Scientist: What surface of the target does the binder cover?

Colleague: A patch of helices and neighbouring strands on an AlpA family transcriptional regulator from Chromobacteriaceae, where lysines and arginines lie among exposed nonpolar side chains. The 93-residue minibinder meets it mainly with its first helix and the following loop. All structures and binding outcomes here are computed predictions, not measurements.

Scientist: The target sequence is: MSGILCTMKEIRRLTGFHPATIYRKIKKNEFPEPIKIGTASRWPEEDYAKWRAEYISKQRADPTDKLCE

The starting binder is: SAEAQELLEDLTEEPMDAIYRAFYENGVESGEGHLDAALAALIKSKKARKKLAKTVKKLIKRFKKLAKNHPEVAKESKKNIKKLKKILKKLQQ

Predicted structure:
């Protein structure tokens, strides 16, 4: 609803993931699917926020899972 | 100028996004150090190869326009054009 769309650049900065990792996670249903705008992927801010909250909860349950590149 | 540098940085991210998105859309497994192998797998689909090549050509045009309109980032824009032309050559074999 906010209308804010995160770019791949912002997602990479926020997560530390390489684009290959991001798309691999999307394939596994472990990261929200983007919407396509022209040649670019965009993520609604709320989808990223929901994913981040779930990811932090998973980290508490499985601390061996790494967040960085 | 700060505006020109910002435009350069934003446009510089577009090729990486477009390439890895193409891998995802076509079921090509990709990794950080496996770009050449993933590009080779993408070539199996003539349709996917042509679509990505068209996107790369559009990005080259955008960098050329950026370099023309903002001479202060022309050098970096030309570096990006060179990288994109290498990728385009691989897509066209």
């Amino acid at each position: 609803m906010s209308g804010i769309l995160c770019t791949m650049k912002e997602i990479r900065r926020l997560t530390g993931f390489h684009p290959a990792t991001i798309y691999r996670k999307i394939k596994k249903n472990e990261f929200p699917e983007p919407i396509k705008i022209g040649t670019a992927s965009r993520w609604p801010e709320e989808d990223y926020a929901k994913w981040r909250a779930e990811y932090i909860s998973k980290q508490r349950a499985d601390p061996t899972d790494k967040l960085c590149e | 100028s700060a505006e020109a540098q910002e435009l350069l940085e934003d446009l510089t991210e577009e090729p990486m996004d477009a390439i890895y998105r193409a891998f995802y859309e076509n079921g090509v497994e990709s990794g950080e150090g496996h770009l050449d192998a993933a590009l080779a797998a993408l070539i199996k689909s003539k349709k996917a190869r042509k679509k990505l090549a068209k996107t790369v050509k559009k990005l080259i045009k955008r960098f050329k326009k950026l370099a023309k309109n903002h001479p202060e980032v022309a050098k970096e824009s030309k570096k990006n054009i060179k990288k994109l032309k290498k990728i385009l050559k691989k897509l066209q074999q």

Each candidate changes the best binder so far, which we call the reference. Is weaker binding predicted for S30I, L42F and T55I together?

Colleague: Yes, weaker binding is predicted. In the reference, the binder's loop residue Ser30 makes a backbone hydrogen bond with target Arg24, and its Thr55, in the third helix, rests against target Thr39. Binder Leu42, in the second helix, has no steady target contact. The candidate cannot be placed reliably, and no single change can be blamed.

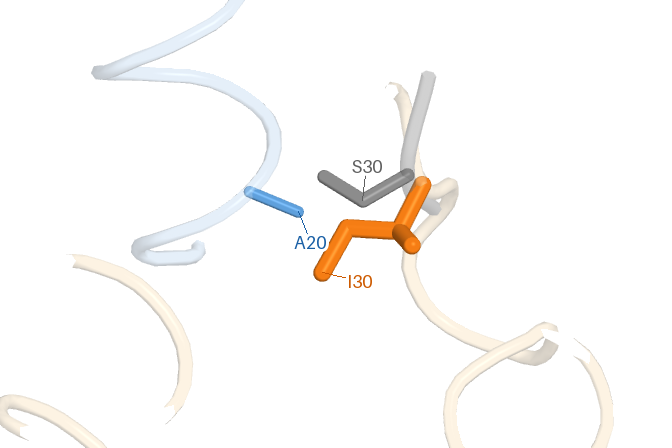
S30I near target Ala20, with the old side chain gray, the new one orange and the target blue. Dashes in these pictures mark polar contacts in a single prediction; the text goes by what most predictions agree on, which may be fewer bonds.

Scientist: In short, what is the expected effect of D17F?

Colleague: It is expected to diminish binding. Asp17, in the binder's first helix, lies against target Met8 and hydrogen bonds to target Tyr23 and Ser41, including the serine's backbone. The new arrangement is uncertain, but a phenyl ring cannot make those bonds and may be too bulky here.

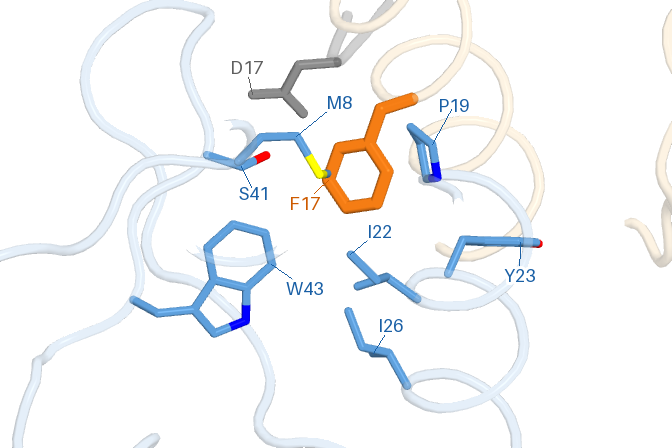
D17F among target residues including Met8, Tyr23 and Ser41.

Scientist: Do E14Y, E25Q and S30T reduce the computed affinity?

Colleague: Yes, predicted affinity falls. On the binder's first helix, Glu14 hydrogen bonds to target Thr39 and Glu25 forms a salt bridge with target Lys36, while its loop residue Ser30 meets target Arg24. No dependable binding geometry emerges. Removing negative charges opposite a basic surface may hurt, though the loop change could also contribute.

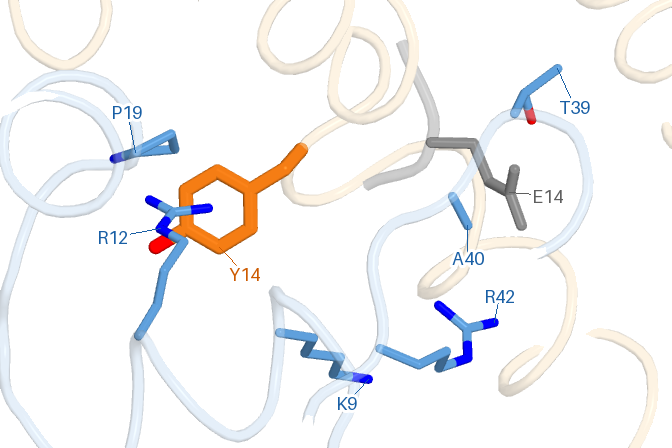
E14Y laid onto the reference pose, with target Lys9, Arg12, Thr39 and Arg42.

Scientist: Is the candidate with E9Y, M16F and R21V expected to be a stronger or weaker binder?

Colleague: Weaker, by prediction. Along the reference's first helix, Glu9 pairs with target Lys9, Met16 grazes target Pro19, and Arg21 lies along target Tyr23 and Lys36 while hydrogen bonding to target Ser41. The replacements remove charges, add aromatic bulk and introduce valine, which suits helices poorly. With their placement unresolved, any of these could be responsible.

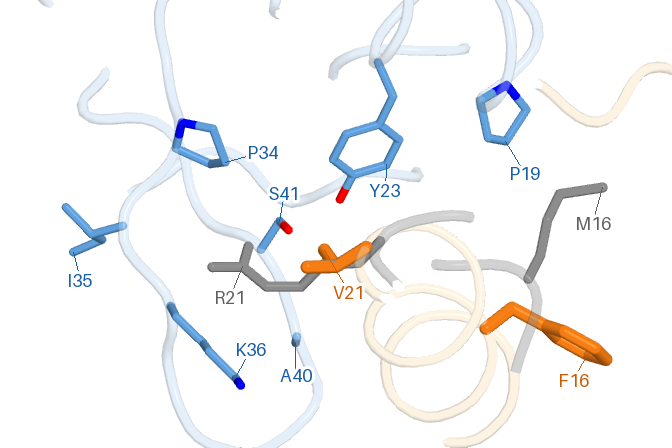
R21V and M16F laid onto the reference pose, near target Pro19, Tyr23, Lys36 and Ser41.

Scientist: Would D17S, R21A and Y24F hurt the binder's predicted grip?

Colleague: Yes, the modelled grip weakens. Binder Asp17 and Arg21 both shrink, probably reducing their reach toward target Tyr23 and Ser41. Binder Tyr24 sits against target Tyr23, Ile26 and Lys27, and phenylalanine lacks the hydroxyl for its bond to target Glu33. There is no trustworthy new pose, and the starting binder remains the reference.

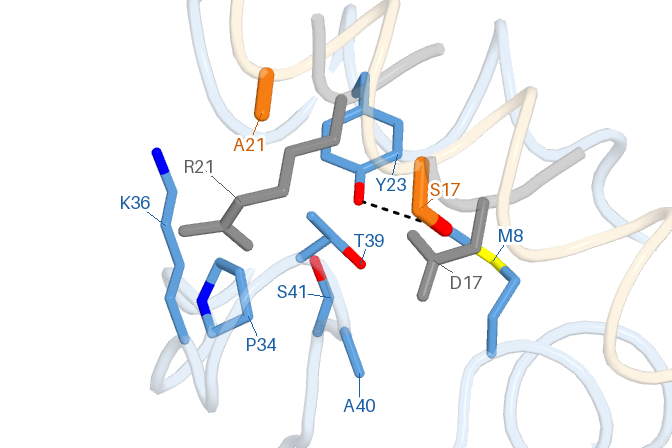
D17S and R21A beside target Met8, Tyr23, Lys36 and Ser41.

Scientist: Is the P15S candidate predicted to bind less well?

Colleague: No, better binding is predicted, and Ser15 is carried forward. Neither residue makes steady contact with the target. Elsewhere, binder Glu13 now packs against target Arg12, and binder Glu32 gains a backbone hydrogen bond with target His18 and a hydrogen bond to target Thr21. Proline interrupts helical hydrogen bonding, so replacing it plausibly lets the first helix seat better.

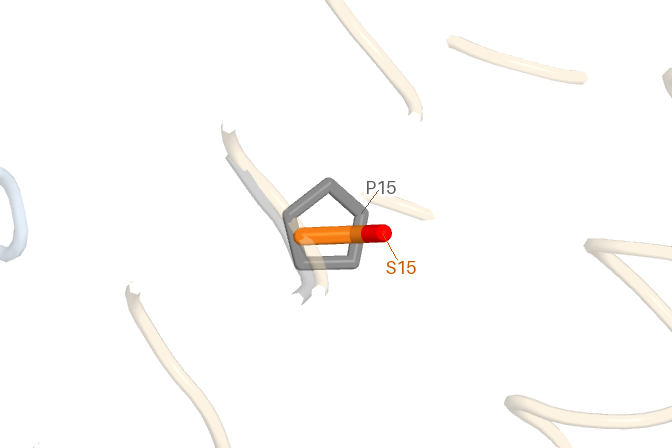
P15S, with no target residue close enough to be drawn.

Scientist: Briefly, what should I expect from D10N?

Colleague: Essentially no effect on predicted binding, so the reference keeps Asp10. This first-helix residue's salt bridge with target Lys9 becomes a hydrogen bond from asparagine. A neutral polar group apparently serves about as well as a charge here.

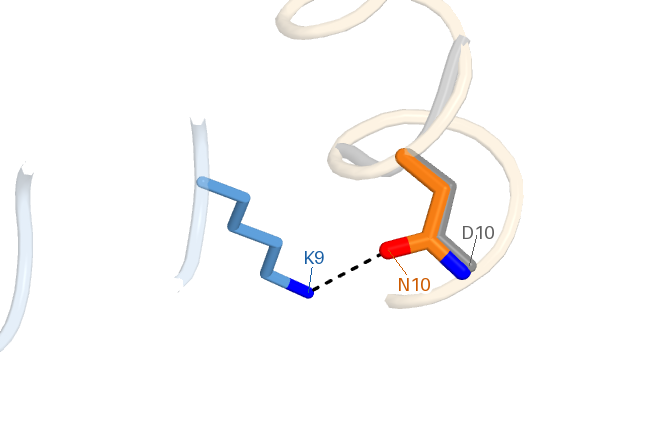
D10N beside target Lys9.

Scientist: Does G33D lower the predicted affinity for the target?

Colleague: Yes, computed affinity decreases. Gly33, in the binder's loop, has a backbone hydrogen bond with target His18, whereas aspartate makes no lasting contact. Binder Glu32 gains a salt bridge to target Arg24, apparently without making up the loss. Glycine may permit a backbone shape that aspartate adopts less easily.

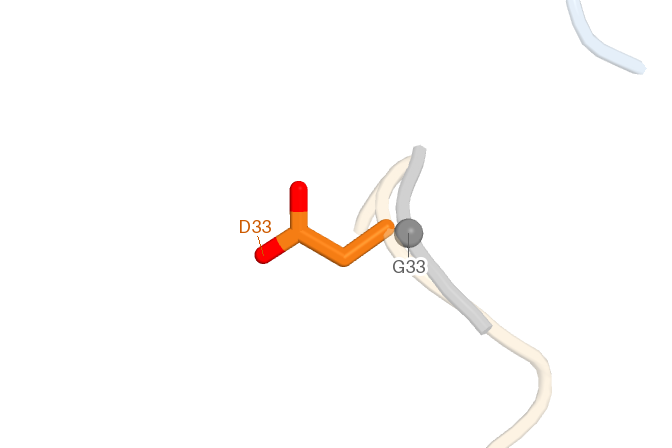
G33D, with no target residue near enough to show.

Scientist: Is R21I modelled as stronger or weaker than the reference?

Colleague: It is predicted to be far weaker. Binder Arg21 stretches along target Tyr23 and Lys36 and bonds to target Ser41, while the isoleucine candidate finds no convincing position. Like the valine tried earlier, isoleucine branches next to the backbone, which may be a poor shape for lying along those side chains.

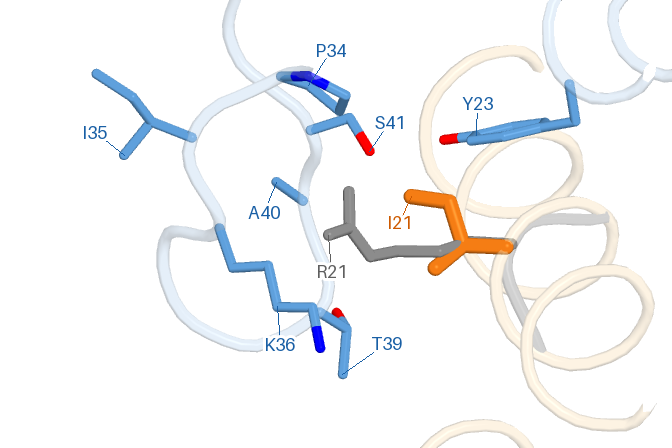
R21I laid onto the reference pose, with target Tyr23, Lys36 and Ser41.

Scientist: Would E13W, A18L and E32S be expected to loosen the binder's hold?

Colleague: Yes, predicted binding drops sharply. On the binder's first helix, Trp13 extends its packing to target Pro19 but gives up the salt bridge with target Arg12, and Leu18 presses on target Thr39, which alanine only brushes. In the binder's loop, Ser32 bonds to target Thr21 and Arg24 but leaves His18. Binder Asp17 also loses a hydrogen bond to target Ser41, and binder Thr55 parts from target Thr39. The added bulk may be displacing useful contacts.

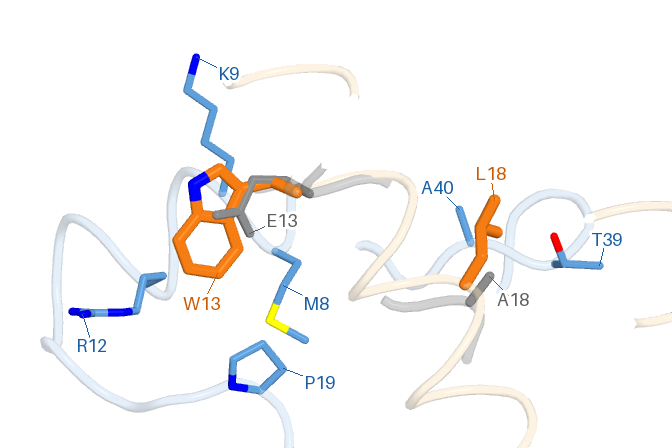
E13W and A18L with target Lys9, Arg12, Pro19 and Thr39.

Scientist: Is poorer binding expected from R21F?

Colleague: No, better binding is expected, and Phe21 joins the reference. The ring keeps arginine's packing against target Tyr23 and Lys36 without putting a positive charge beside that lysine. The hydrogen bond to target Ser41 goes, as does binder Glu25's salt bridge with Lys36, while binder Asp17 gains packing against Ser41. Relief of repulsion probably helps, but isoleucine also removes the charge, so the ring's shape seems to matter too.

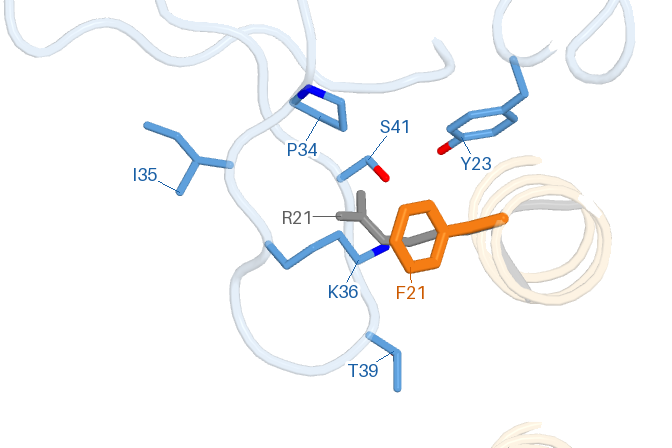
R21F beside target Tyr23, Lys36 and Ser41.

Scientist: What is the short answer on E6D, M16R and Y20R?

Colleague: They are expected to diminish binding greatly. On the reference's first helix, Glu6 just reaches target Lys9, Met16 rests on target Pro19, and Tyr20 covers target His18, Pro19, Ala20 and Tyr23. The candidate has no well-defined placement. Arginines probably suit this largely nonpolar patch badly, especially with positive charges nearby.

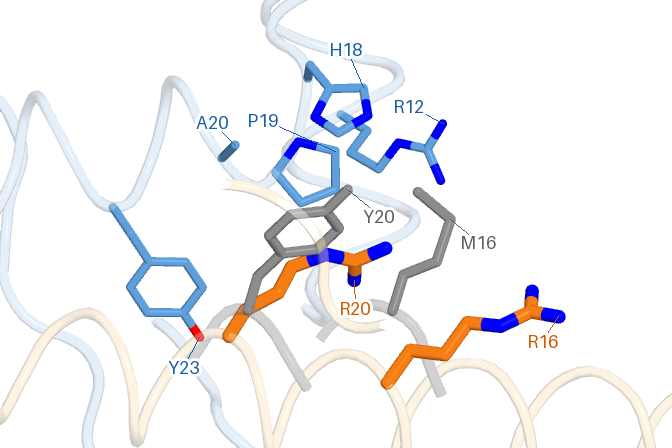
Y20R and M16R with target Arg12, His18, Pro19, Ala20 and Tyr23.

Scientist: Does S30P reduce the predicted affinity?

Colleague: Yes, modelled affinity declines. The binder loop loses its backbone hydrogen bond with target Arg24, and proline only skims target Ala20. Binder Tyr24 also trades contact with target Ile26 for Arg24. Proline has no backbone NH and restricts the loop's shape, either of which may be costly in this reference.

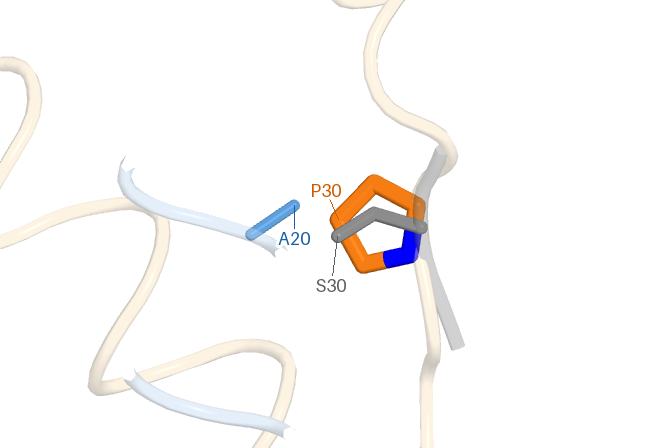
S30P near target Ala20.

Scientist: Are Y24W, S30I and T55N expected to make a stronger or weaker binder?

Colleague: A much weaker one, according to the prediction. Binder Trp24 keeps tyrosine's packing and adds target Glu33, binder Ile30 keeps the backbone bond and adds target Ala20 and Tyr23, and binder Asn55 stays against target Thr39. Even binder Phe21 gains a neighbour, target Pro34. However, binder Glu32 loses its hold on target His18 and Thr21, which suggests that the extra packing comes at the loop's expense.

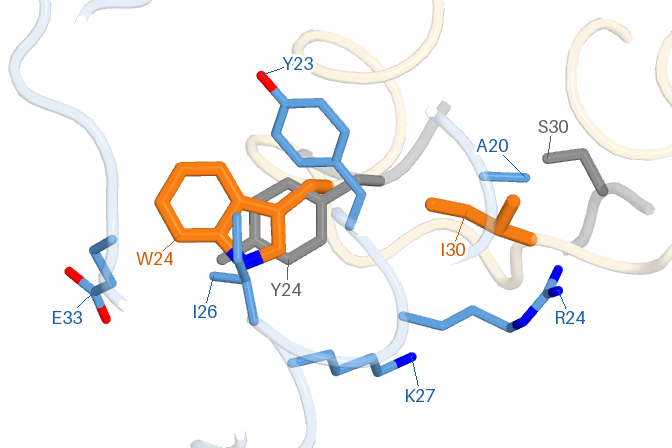
Y24W and S30I among target Ala20, Tyr23, Arg24, Ile26, Lys27 and Glu33.

Scientist: Would E13D, A18T and Y20M hurt the modelled grip?

Colleague: Yes, the predicted loss is large. All lie in the first helix. Aspartate shortens the side chain that pairs with target Arg12, threonine adds a branch near target Thr39, and methionine replaces the ring spread across target His18, Pro19, Ala20 and Tyr23. Lost reach and aromatic surface are plausible causes, but the new complex is too uncertain to tell.

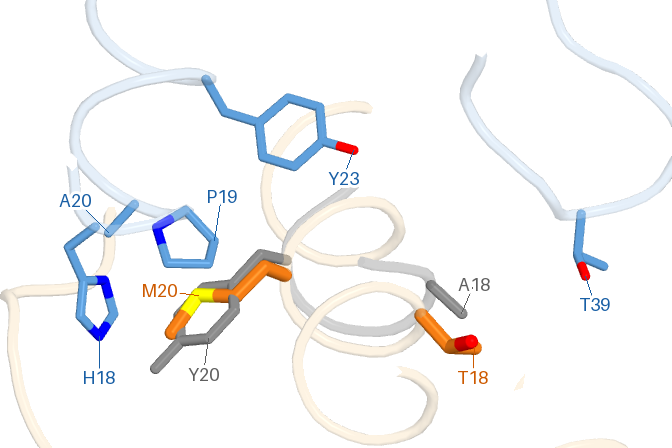
Y20M and A18T with target His18, Pro19, Ala20, Tyr23 and Thr39.

Scientist: Is weaker binding expected with D10P?

Colleague: Yes, far weaker binding is predicted. Proline loses the salt bridge to target Lys9 and makes no steady contact instead, and binder Glu13 stops packing against target Arg12. Since asparagine is tolerated here, the missing charge is an unlikely explanation. Distortion of the first helix fits better.

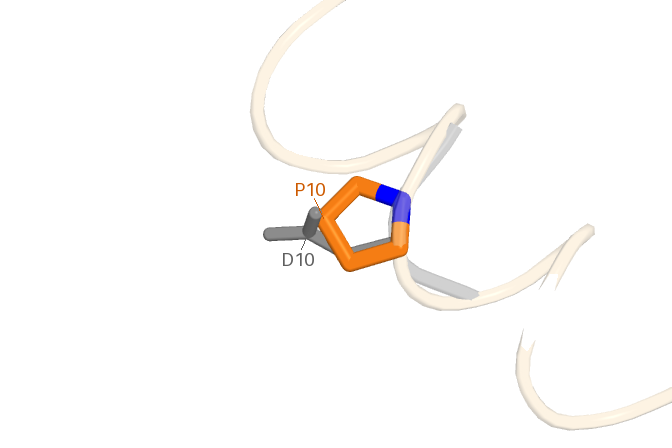
D10P with the reference binder laid onto the new pose and no target residue close enough to be drawn.

Scientist: What is the expected effect of D10Y, T12V and S30P?

Colleague: They are expected to enhance binding, and all are carried forward. On the binder's first helix, Tyr10 exchanges aspartate's salt bridge with target Lys9 for a hydrogen bond to target Arg42, which also gains a salt bridge from binder Glu14. Binder position 12 has no steady contact before or after. Binder Pro30 loses the backbone bond and only grazes target Ala20 and Arg24. Since S30P alone is unfavorable, the Arg42 contacts are a plausible source of the gain, though neither D10Y nor T12V is tried separately.

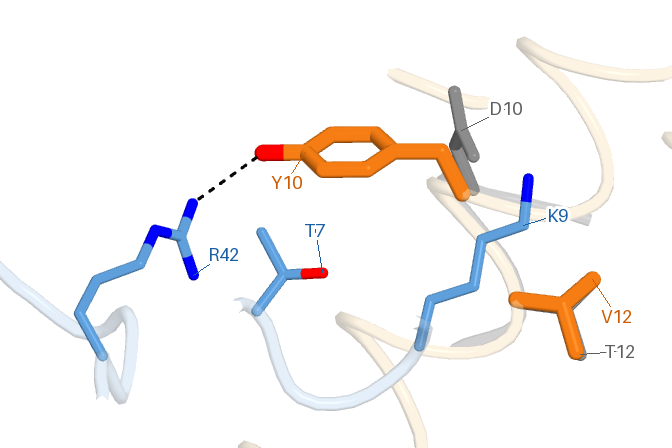
D10Y and T12V with target Thr7, Lys9 and Arg42.

Scientist: Does E13Q cost any computed affinity?

Colleague: No, predicted affinity seems steady, and the reference keeps Glu13. Glutamine still lies against target Lys9 and Arg12, with a hydrogen bond replacing the salt bridge to Arg12. Binder Glu9 gains packing with target Lys9, and binder Met16 with target His18. Length and polarity may matter more than charge here.

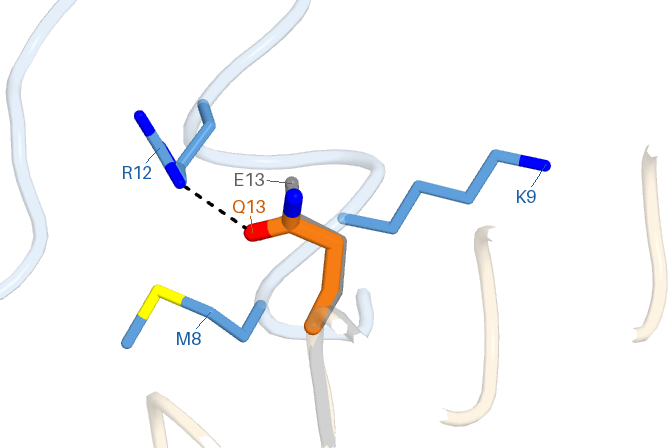
E13Q beside target Met8, Lys9 and Arg12.

Scientist: Which design is best overall?

Colleague: The one carrying D10Y, T12V, P15S, R21F and S30P. It is predicted to bind far better than the starting binder, with a confidently modelled interface.

Its sequence is: SAEAQELLEYLVEESMDAIYFAFYENGVEPGEGHLDAALAALIKSKKARKKLAKTVKKLIKRFKKLAKNHPEVAKESKKNIKKLKKILKKLQQ

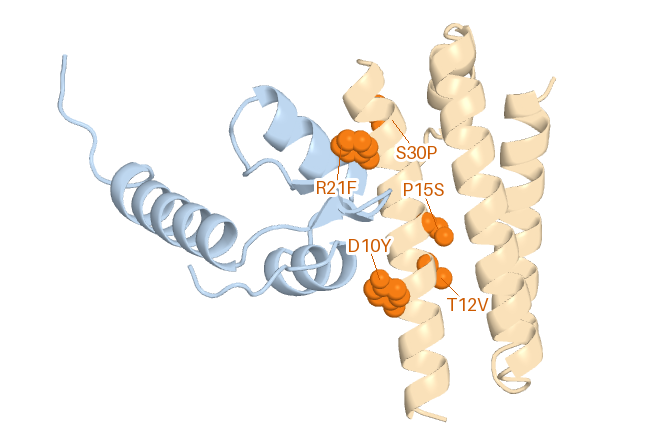
The whole final complex, with the target pale blue, the binder pale orange and side chains that differ from the start as orange spheres.

Scientist: So what does this target want from a binder?

Colleague: The predictions favor an uninterrupted first helix presenting aromatic rings around target Tyr23. Binder Tyr20 also covers target His18, Pro19 and Ala20, with binder Met16 alongside, while binder Phe21 reaches target Lys36 and binder Tyr24 meets target Ile26 and Lys27. The evidence for a ring is clearest at position 21. Next to these, a small hydrogen-bond acceptor, binder Asp17, suits target Tyr23 and Ser41.

They also favor acidic or polar partners for the basic residues: binder Glu6 and Glu9 for target Lys9, a glutamate or glutamine at binder position 13 for target Arg12, and binder Tyr10 and Glu14 for target Arg42. Beyond that helix, binder Glu32 holds target His18 and Thr21, and binder Thr55 rests on target Thr39.

The predictions argue against proline at binder positions 10 and 15, a bulky ring at 17, a positive or beta-branched side chain at 21, and aspartate in place of Gly33. Less directly, the combined changes caution against replacing binder Tyr20 or adding bulk that gains packing while breaking the surrounding hydrogen bonds.